User: The target is argininosuccinate synthase from Pseudonocardiaceae, possibly just one domain of it: MNEAEFCLRAVQANALVPAHANEVWCPATAFVGSDADQVVITFDQGVPVAIDGETVTMLQAVQELNWRVGGRHQPGARTLIAAHRKLEAVTIEPDLLAFKRRIERRWAELVEDGQWAAPLREALDAFITTSQEQVTGEVRLDLRDRLSPAA

The starting binder is a nanobody: QVQLQESGGGLVQAGGSLRLSCAASGRTFSILAMGWFRQAPGKEREFVATVAWRIGETVYADFVKGRFTLSRDNAKNMVYLQMNSLKPEDTAVYYCGAMVVVSDSRRAENYDYWGQGTQVTVSS

Computed backbone of the complex, before any changes:
Amino acid sequence: MNEAEFCLRAVQANALVPAHANEVWCPATAFVGSDADQVVITFDQGVPVAIDGETVTMLQAVQELNWRVGGRHQPGARTLIAAHRKLEAVTIEPDLLAFKRRIERRWAELVEDGQWAAPLREALDAFITTSQEQVTGEVRLDLRDRLSPAA
Amino acid sequence: QVQLQESGGGLVQAGGSLRLSCAASGRTFSILAMGWFRQAPGKEREFVATVAWRIGETVYADFVKGRFTLSRDNAKNMVYLQMNSLKPEDTAVYYCGAMVVVSDSRRAENYDYWGQGTQVTVSS
């Protein structure tokens, strides 16, 4: 599994992977941040494909948002997850979404325990991927409201 | 572009009912949420109700307390607001809004398209 695939899996699972586990896989560089106050993120079946109308790859999306949001603790991944959760809330049926939220927790536990090759993790990936079929649309985030002074 | 047209407003006595309609046309495939807001003279647009367009999930303002019901008809690109047990304080211009870029659906500034409004007047 390459870095871009890992980052995508984590975003679709709405999971922040520990920095020691994803330092190479999902860029988490500390940034000063820009003065941008909003961002629009486009998803296609749960994949981030554009930022403010400009086409991006998965890694480009993470890096661009790292730069714009700034701060510590994976600002790009956190921003993508926040946007992704908002889009899911209006595109995935409530019963499916509620169950997916439980699946996300289990997925995160397996990854945190270093069980990357576990058959259960692969099965959860398949569920998560299927859940993303209808997760297409654009999300606007107000970066000033999300940039709390409390780190 | 999305175009919205409200109808169904009017004058009703307290305790009465009205059903508002909003017809959406144009690029309706891009709609992610539809909502009703109201504006009394001298006040800002106040959130009333919204529906996640593709899944039918609804959210209501606290003051609604079960008196209003939002429904949709995706085949006709329509949303409806059934308003029961109307009170004089419900008097306002009611606006239909469409959200094509997902954001907080309770805030009027996050809606991208608006209808012209329909007047609802509730007499004592």

How does it sit?

Advisor: Structures and binding changes here are all computed rather than measured, and numbering is sequential along each chain, not by an antibody scheme. In the binder's CDR2, Ala52, Ile55 and Glu57 cover the target's helical and loop residues from Val90 to Pro94, while Arg54 hydrogen-bonds to the backbone of target Gln134 and Thr136. In CDR3, Val101 and Val102 lie along the target's Glu138–Arg140 strand. Val102 pairs with it backbone to backbone and also rests against target Lys86 and Val90.

User: In the first trial, is the p.Ile55Leu variant a poorer binder than the starting design?

Advisor: Yes, it is predicted to be poorer. Binder Ile55 nestles against target Val90, Thr91, Ile92 and Glu93, whereas the leucine variant cannot be placed reliably. Both side chains are hydrophobic and equally large, so isoleucine's branching near the backbone probably matters.

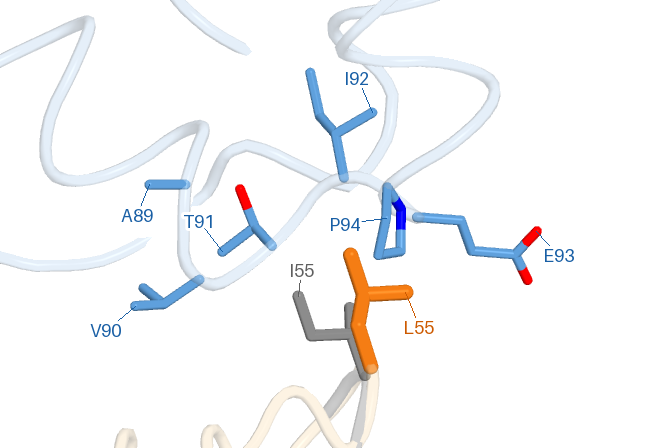
p.Ile55Leu overlaid on the earlier pose beside target Ala89–Pro94, with the old side chain gray, the new one orange and target residues blue. Only one of the repeated predictions is pictured each time, with dashes for its possible hydrogen bonds; a bond that most other predictions lack is treated as absent in the text.

User: Might p.Asn110Leu be expected to bind more poorly?

Advisor: Yes, poorer binding is expected. Asn110, in the binder's CDR3, only grazes target Arg140, yet with leucine the binding position becomes uncertain. A polar amide may be a better neighbour for arginine.

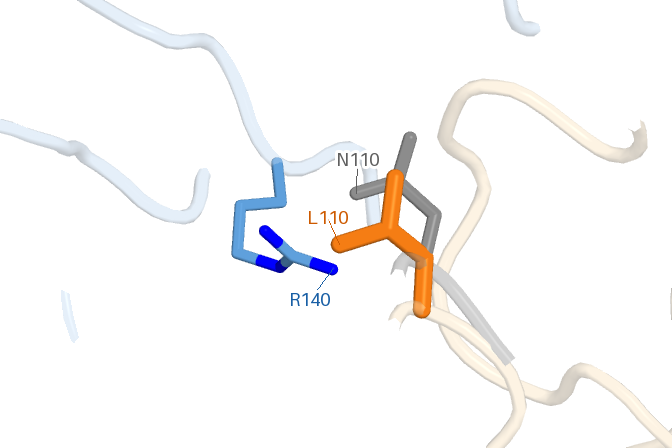
p.Asn110Leu near target Arg140.

User: Does p.Ser103Lys bind more tightly or more loosely?

Advisor: More loosely, by prediction. Ser103, also in CDR3, brushes target Arg140, and the lysine variant has no dependable placement. Lysine's length or charge could be unwelcome beside arginine, or serine itself may be needed.

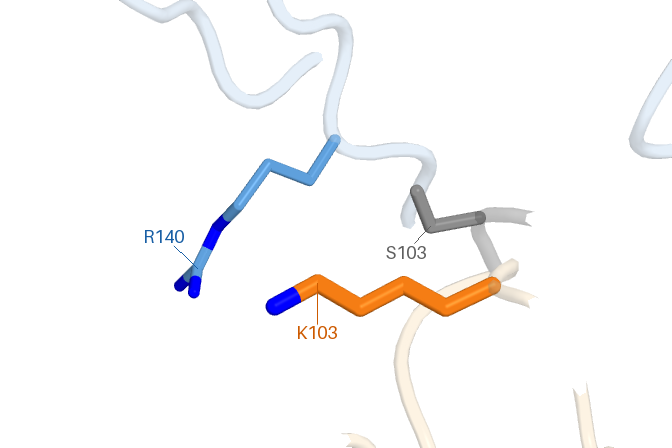
p.Ser103Lys near target Arg140.

User: True or false: p.Glu57Phe strengthens binding.

Advisor: False; predicted binding gets weaker. Binder Glu57 leans on target Pro94. Aromatic rings often stack well on proline, but this variant finds no clear docking position, so a flexible, polar side chain may suit the spot better.

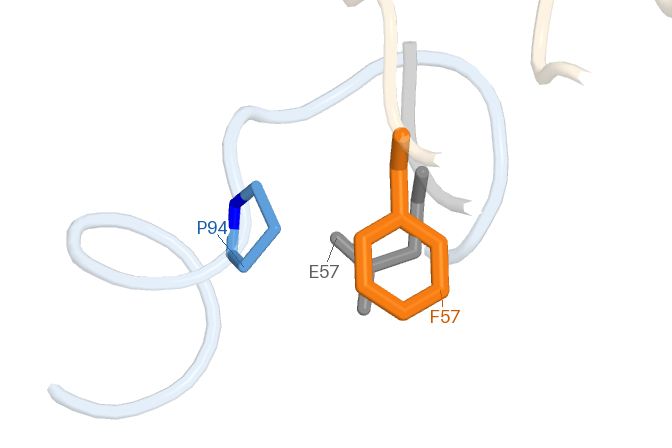
p.Glu57Phe near target Pro94.

User: p.Val101Asn: keep or toss?

Advisor: Toss; modelled binding worsens. Binder Val101 sits against target Glu138, Val139 and Arg140, and asparagine leaves the arrangement unresolved. Valine's nonpolar surface and preference for extended backbone likely help it lie along that strand.

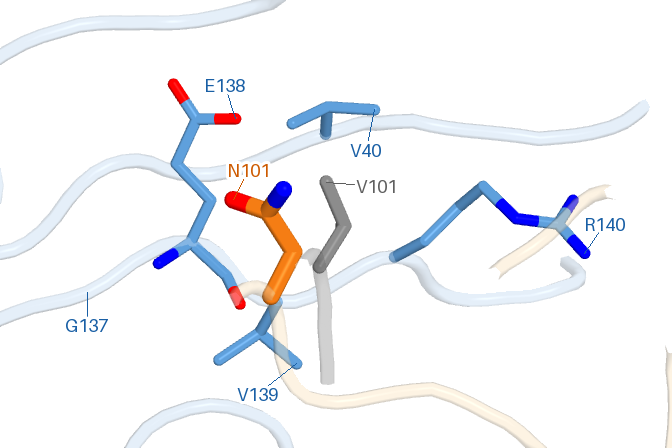
p.Val101Asn near target Val40 and Gly137–Arg140.

User: What's the verdict on p.Leu32Asn with p.Asp112Asn?

Advisor: Favourable: predicted binding improves, and this becomes the current lead. CDR1's Leu32 lightly touches target Leu87, Val90 and Thr136–Glu138, and CDR3's Asp112 grazes target Arg140; neither asparagine keeps a lasting contact. Elsewhere, binder Asn110 gains a hydrogen bond to Arg140, while binder Val102 loses its packing against target Lys86. The new bond may help, but neither mutation can be credited alone.

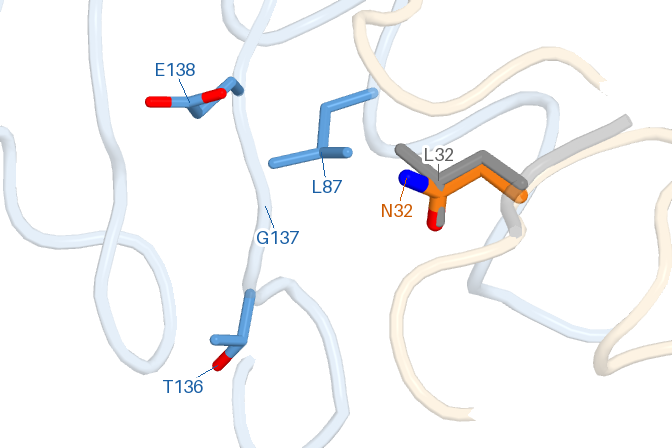
p.Leu32Asn near target Leu87 and Thr136–Glu138.

User: Is the variant with p.Val100Leu and p.Ser103Asn a poorer binder than the current lead?

Advisor: Yes, far poorer in the prediction. Binder Val100 and Ser103 only skim target Glu138 and Arg140, respectively, yet the variant cannot be docked convincingly. They flank the binder's strand-hugging residues, so CDR3 may be distorted, by either change or both.

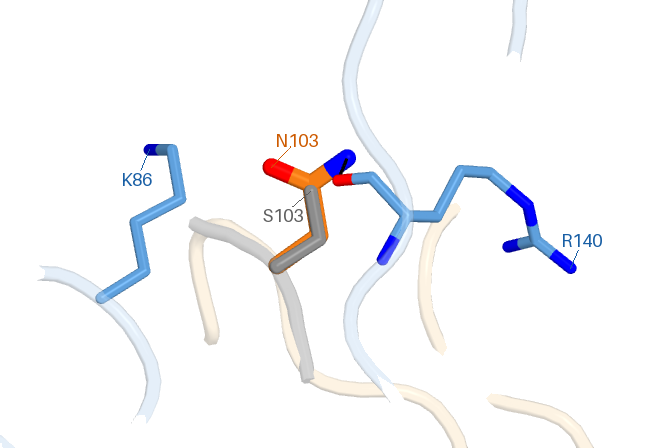
p.Ser103Asn near target Lys86 and Arg140.

User: Might p.Val102Tyr with p.Asn110Leu be expected to bind more poorly?

Advisor: Yes, much poorer binding is expected. In the current lead, binder Val102 pairs with the target strand and contacts target Val90 and Val139, while binder Asn110 hydrogen-bonds to target Arg140. The variant has no trustworthy pose. Leucine cannot make that side-chain bond and tyrosine may be too bulky, but their shares are unknown.

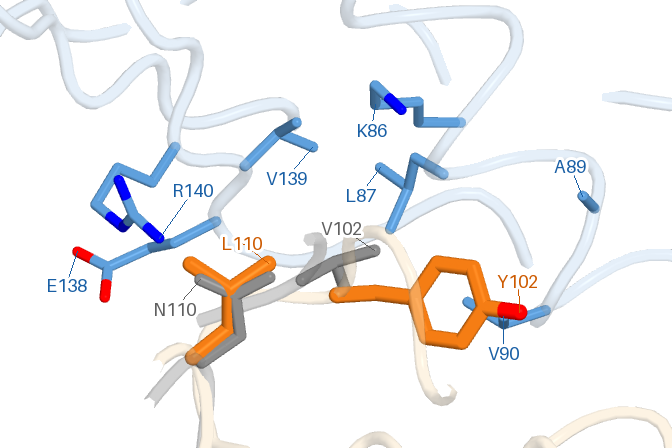
p.Val102Tyr and p.Asn110Leu overlaid on the earlier pose, near target Lys86, Leu87, Val90 and Glu138–Arg140.

User: Does p.Ser103Ala bind more tightly or more loosely?

Advisor: Far more loosely, as modelled, with no reliable placement. Binder Ser103's faint contact with target Arg140 hardly explains that. Alanine removes only the hydroxyl, and the lysine- and asparagine-bearing variants also fall behind, so serine's small polar side chain may support the loop's shape.

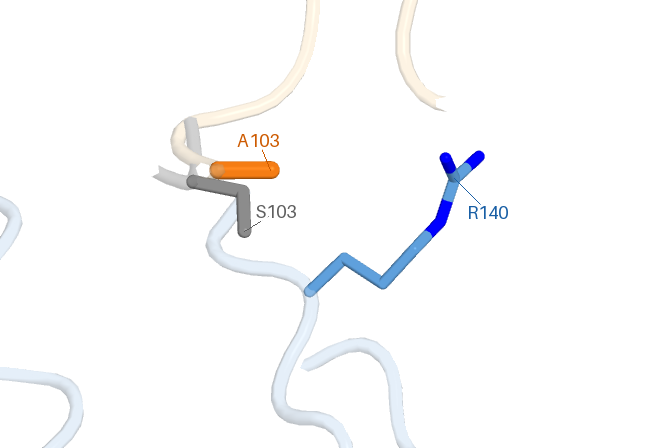
p.Ser103Ala near target Arg140.

User: True or false: p.Gly56Asp strengthens binding.

Advisor: False; predicted binding is essentially unchanged, and glycine stays. Although position 56 lies between contacting residues in CDR2, neither glycine nor aspartate consistently touches the target, which probably explains the tolerance.

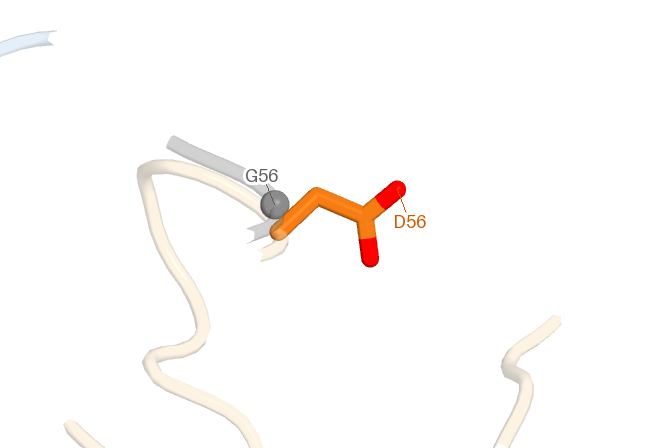
p.Gly56Asp, with no target residue close enough to draw.

User: p.Ala52Tyr: keep or toss?

Advisor: Toss; computed binding worsens. Binder Ala52 sets its methyl group against target Val90, and with tyrosine the docking is uncertain. There is probably too little room for a ring.

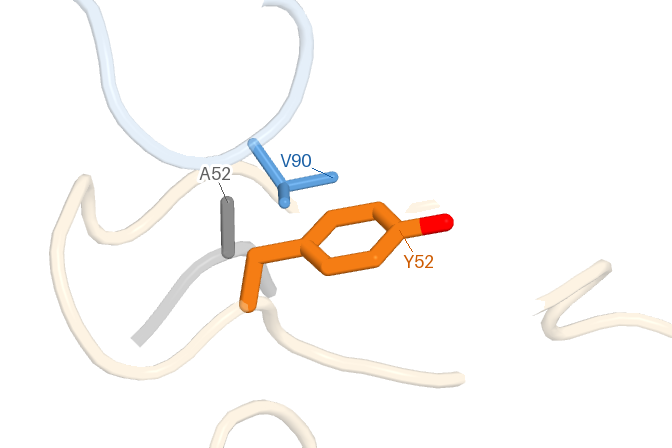
p.Ala52Tyr near target Val90.

User: What's the verdict on p.Val102Leu?

Advisor: Favourable: predicted binding improves, making this the current lead. Binder Leu102 keeps valine's backbone hydrogen bonds to target Glu138 and Arg140 and its packing against Val90 and Val139, and adds target Lys86 and Leu87. The longer hydrophobic side chain seems to fill the space between helix and strand, outweighing binder Val101's lost contact with Val139.

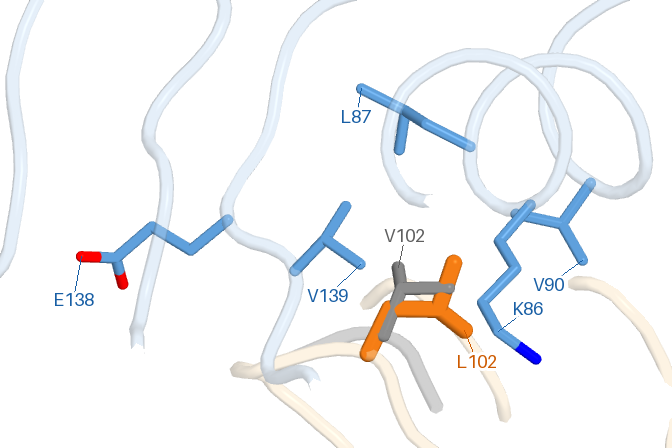
p.Val102Leu among target Lys86, Leu87, Val90, Glu138 and Val139.

User: Is the p.Val100Ala variant a poorer binder than the current lead?

Advisor: Yes, it is predicted to be poorer. Valine and alanine at this binder position both just brush target Glu138, so the contacts don't explain it. Valine's particular shape may brace CDR3.

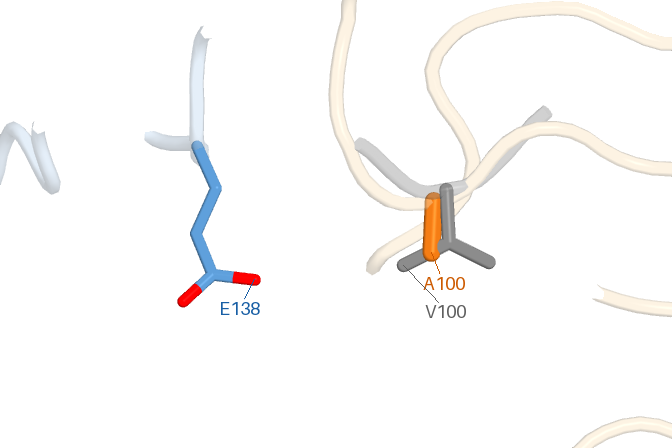
p.Val100Ala near target Glu138.

User: Might p.Phe29Ser be expected to bind more poorly?

Advisor: No; it is expected to bind better, and becomes the current lead. Neither phenylalanine nor serine at this CDR1 position has a persistent target contact. Any benefit is presumably indirect, perhaps through the loop's conformation.

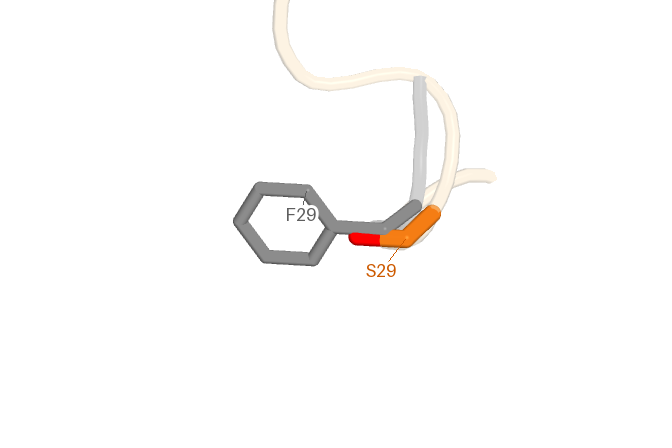
p.Phe29Ser, with no target residue close enough to draw.

User: Does p.Asn32Leu bind more tightly or more loosely?

Advisor: More tightly, by prediction, so it is carried forward. In the current lead, binder Asn32 now hydrogen-bonds to the backbone of target Glu138. Restoring leucine trades that bond for hydrophobic packing against target Leu87, apparently a good exchange. The earlier paired gain may therefore owe more to p.Asp112Asn, though the surrounding sequence has changed since.

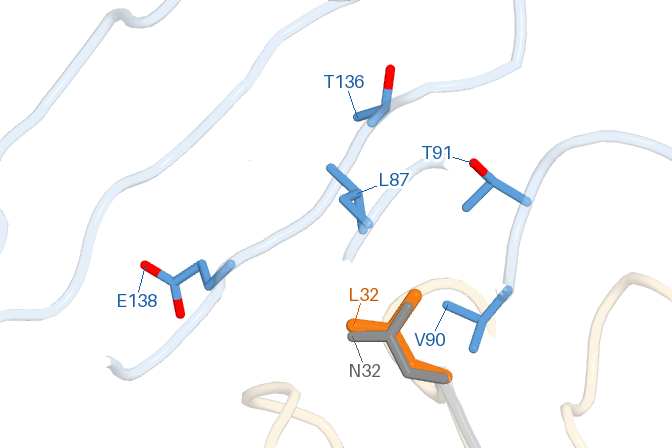
p.Asn32Leu near target Leu87, Val90, Thr91, Thr136 and Glu138.

User: True or false: p.Ala33Leu strengthens binding.

Advisor: True, predicted binding improves, and the mutation is kept. Ala33, in the binder's CDR1, makes no stable target contact, whereas leucine reaches target Val90. It likely extends the hydrophobic cover that binder Ala52, Ile55 and Leu102 give that residue.

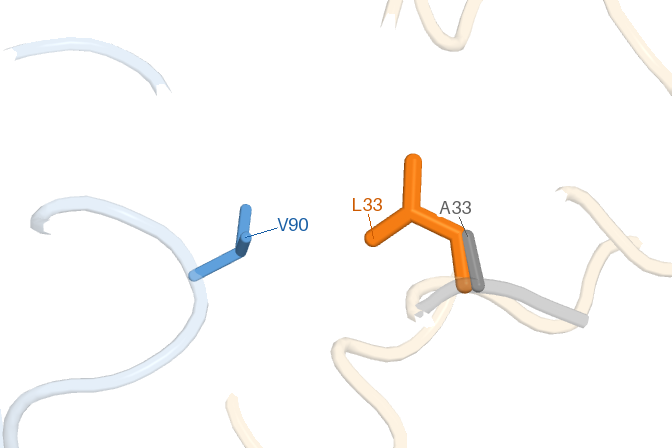
p.Ala33Leu near target Val90.

User: Which design comes out best overall?

Advisor: The one carrying p.Phe29Ser, p.Ala33Leu, p.Val102Leu and p.Asp112Asn, with the original Leu32 back in place: QVQLQESGGGLVQAGGSLRLSCAASGRTSSILLMGWFRQAPGKEREFVATVAWRIGETVYADFVKGRFTLSRDNAKNMVYLQMNSLKPEDTAVYYCGAMVVLSDSRRAENYNYWGQGTQVTVSS

It is predicted to bind far better than the starting design, and its interface is modelled with confidence.

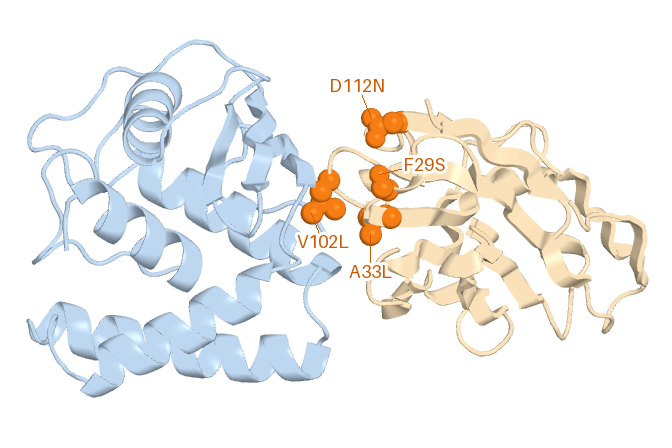
The final complex, with the target pale blue, the binder pale orange and side chains that differ from the start as orange spheres.

User: So what does this target want from a binder?

Advisor: The predictions favour hydrophobic side chains of the right size around target Leu87 and Val90, together with backbone pairing along target Glu138–Arg140. Binder Leu102 does both. Binder Leu32 meets Leu87, while Leu33, a small Ala52 and a branched Ile55 surround Val90. Binder Val101 supplies nonpolar packing against target Val40, Glu138 and Arg140. Binder Glu57 rests on target Pro94, and Arg54, never varied, contacts target Thr91 and hydrogen-bonds to the backbone of Thr136.

They also favour keeping binder Val100, Ser103 and Asn110 despite their modest contacts, and serine over phenylalanine at 29. They disfavour aromatic rings at binder positions 52 and 57, leucine at 55 or 110, asparagine at 101, alanine at 100 and every replacement tried at 103. Tyrosine at 102 and leucine at 100 are suspect too, though each appears only alongside another mutation.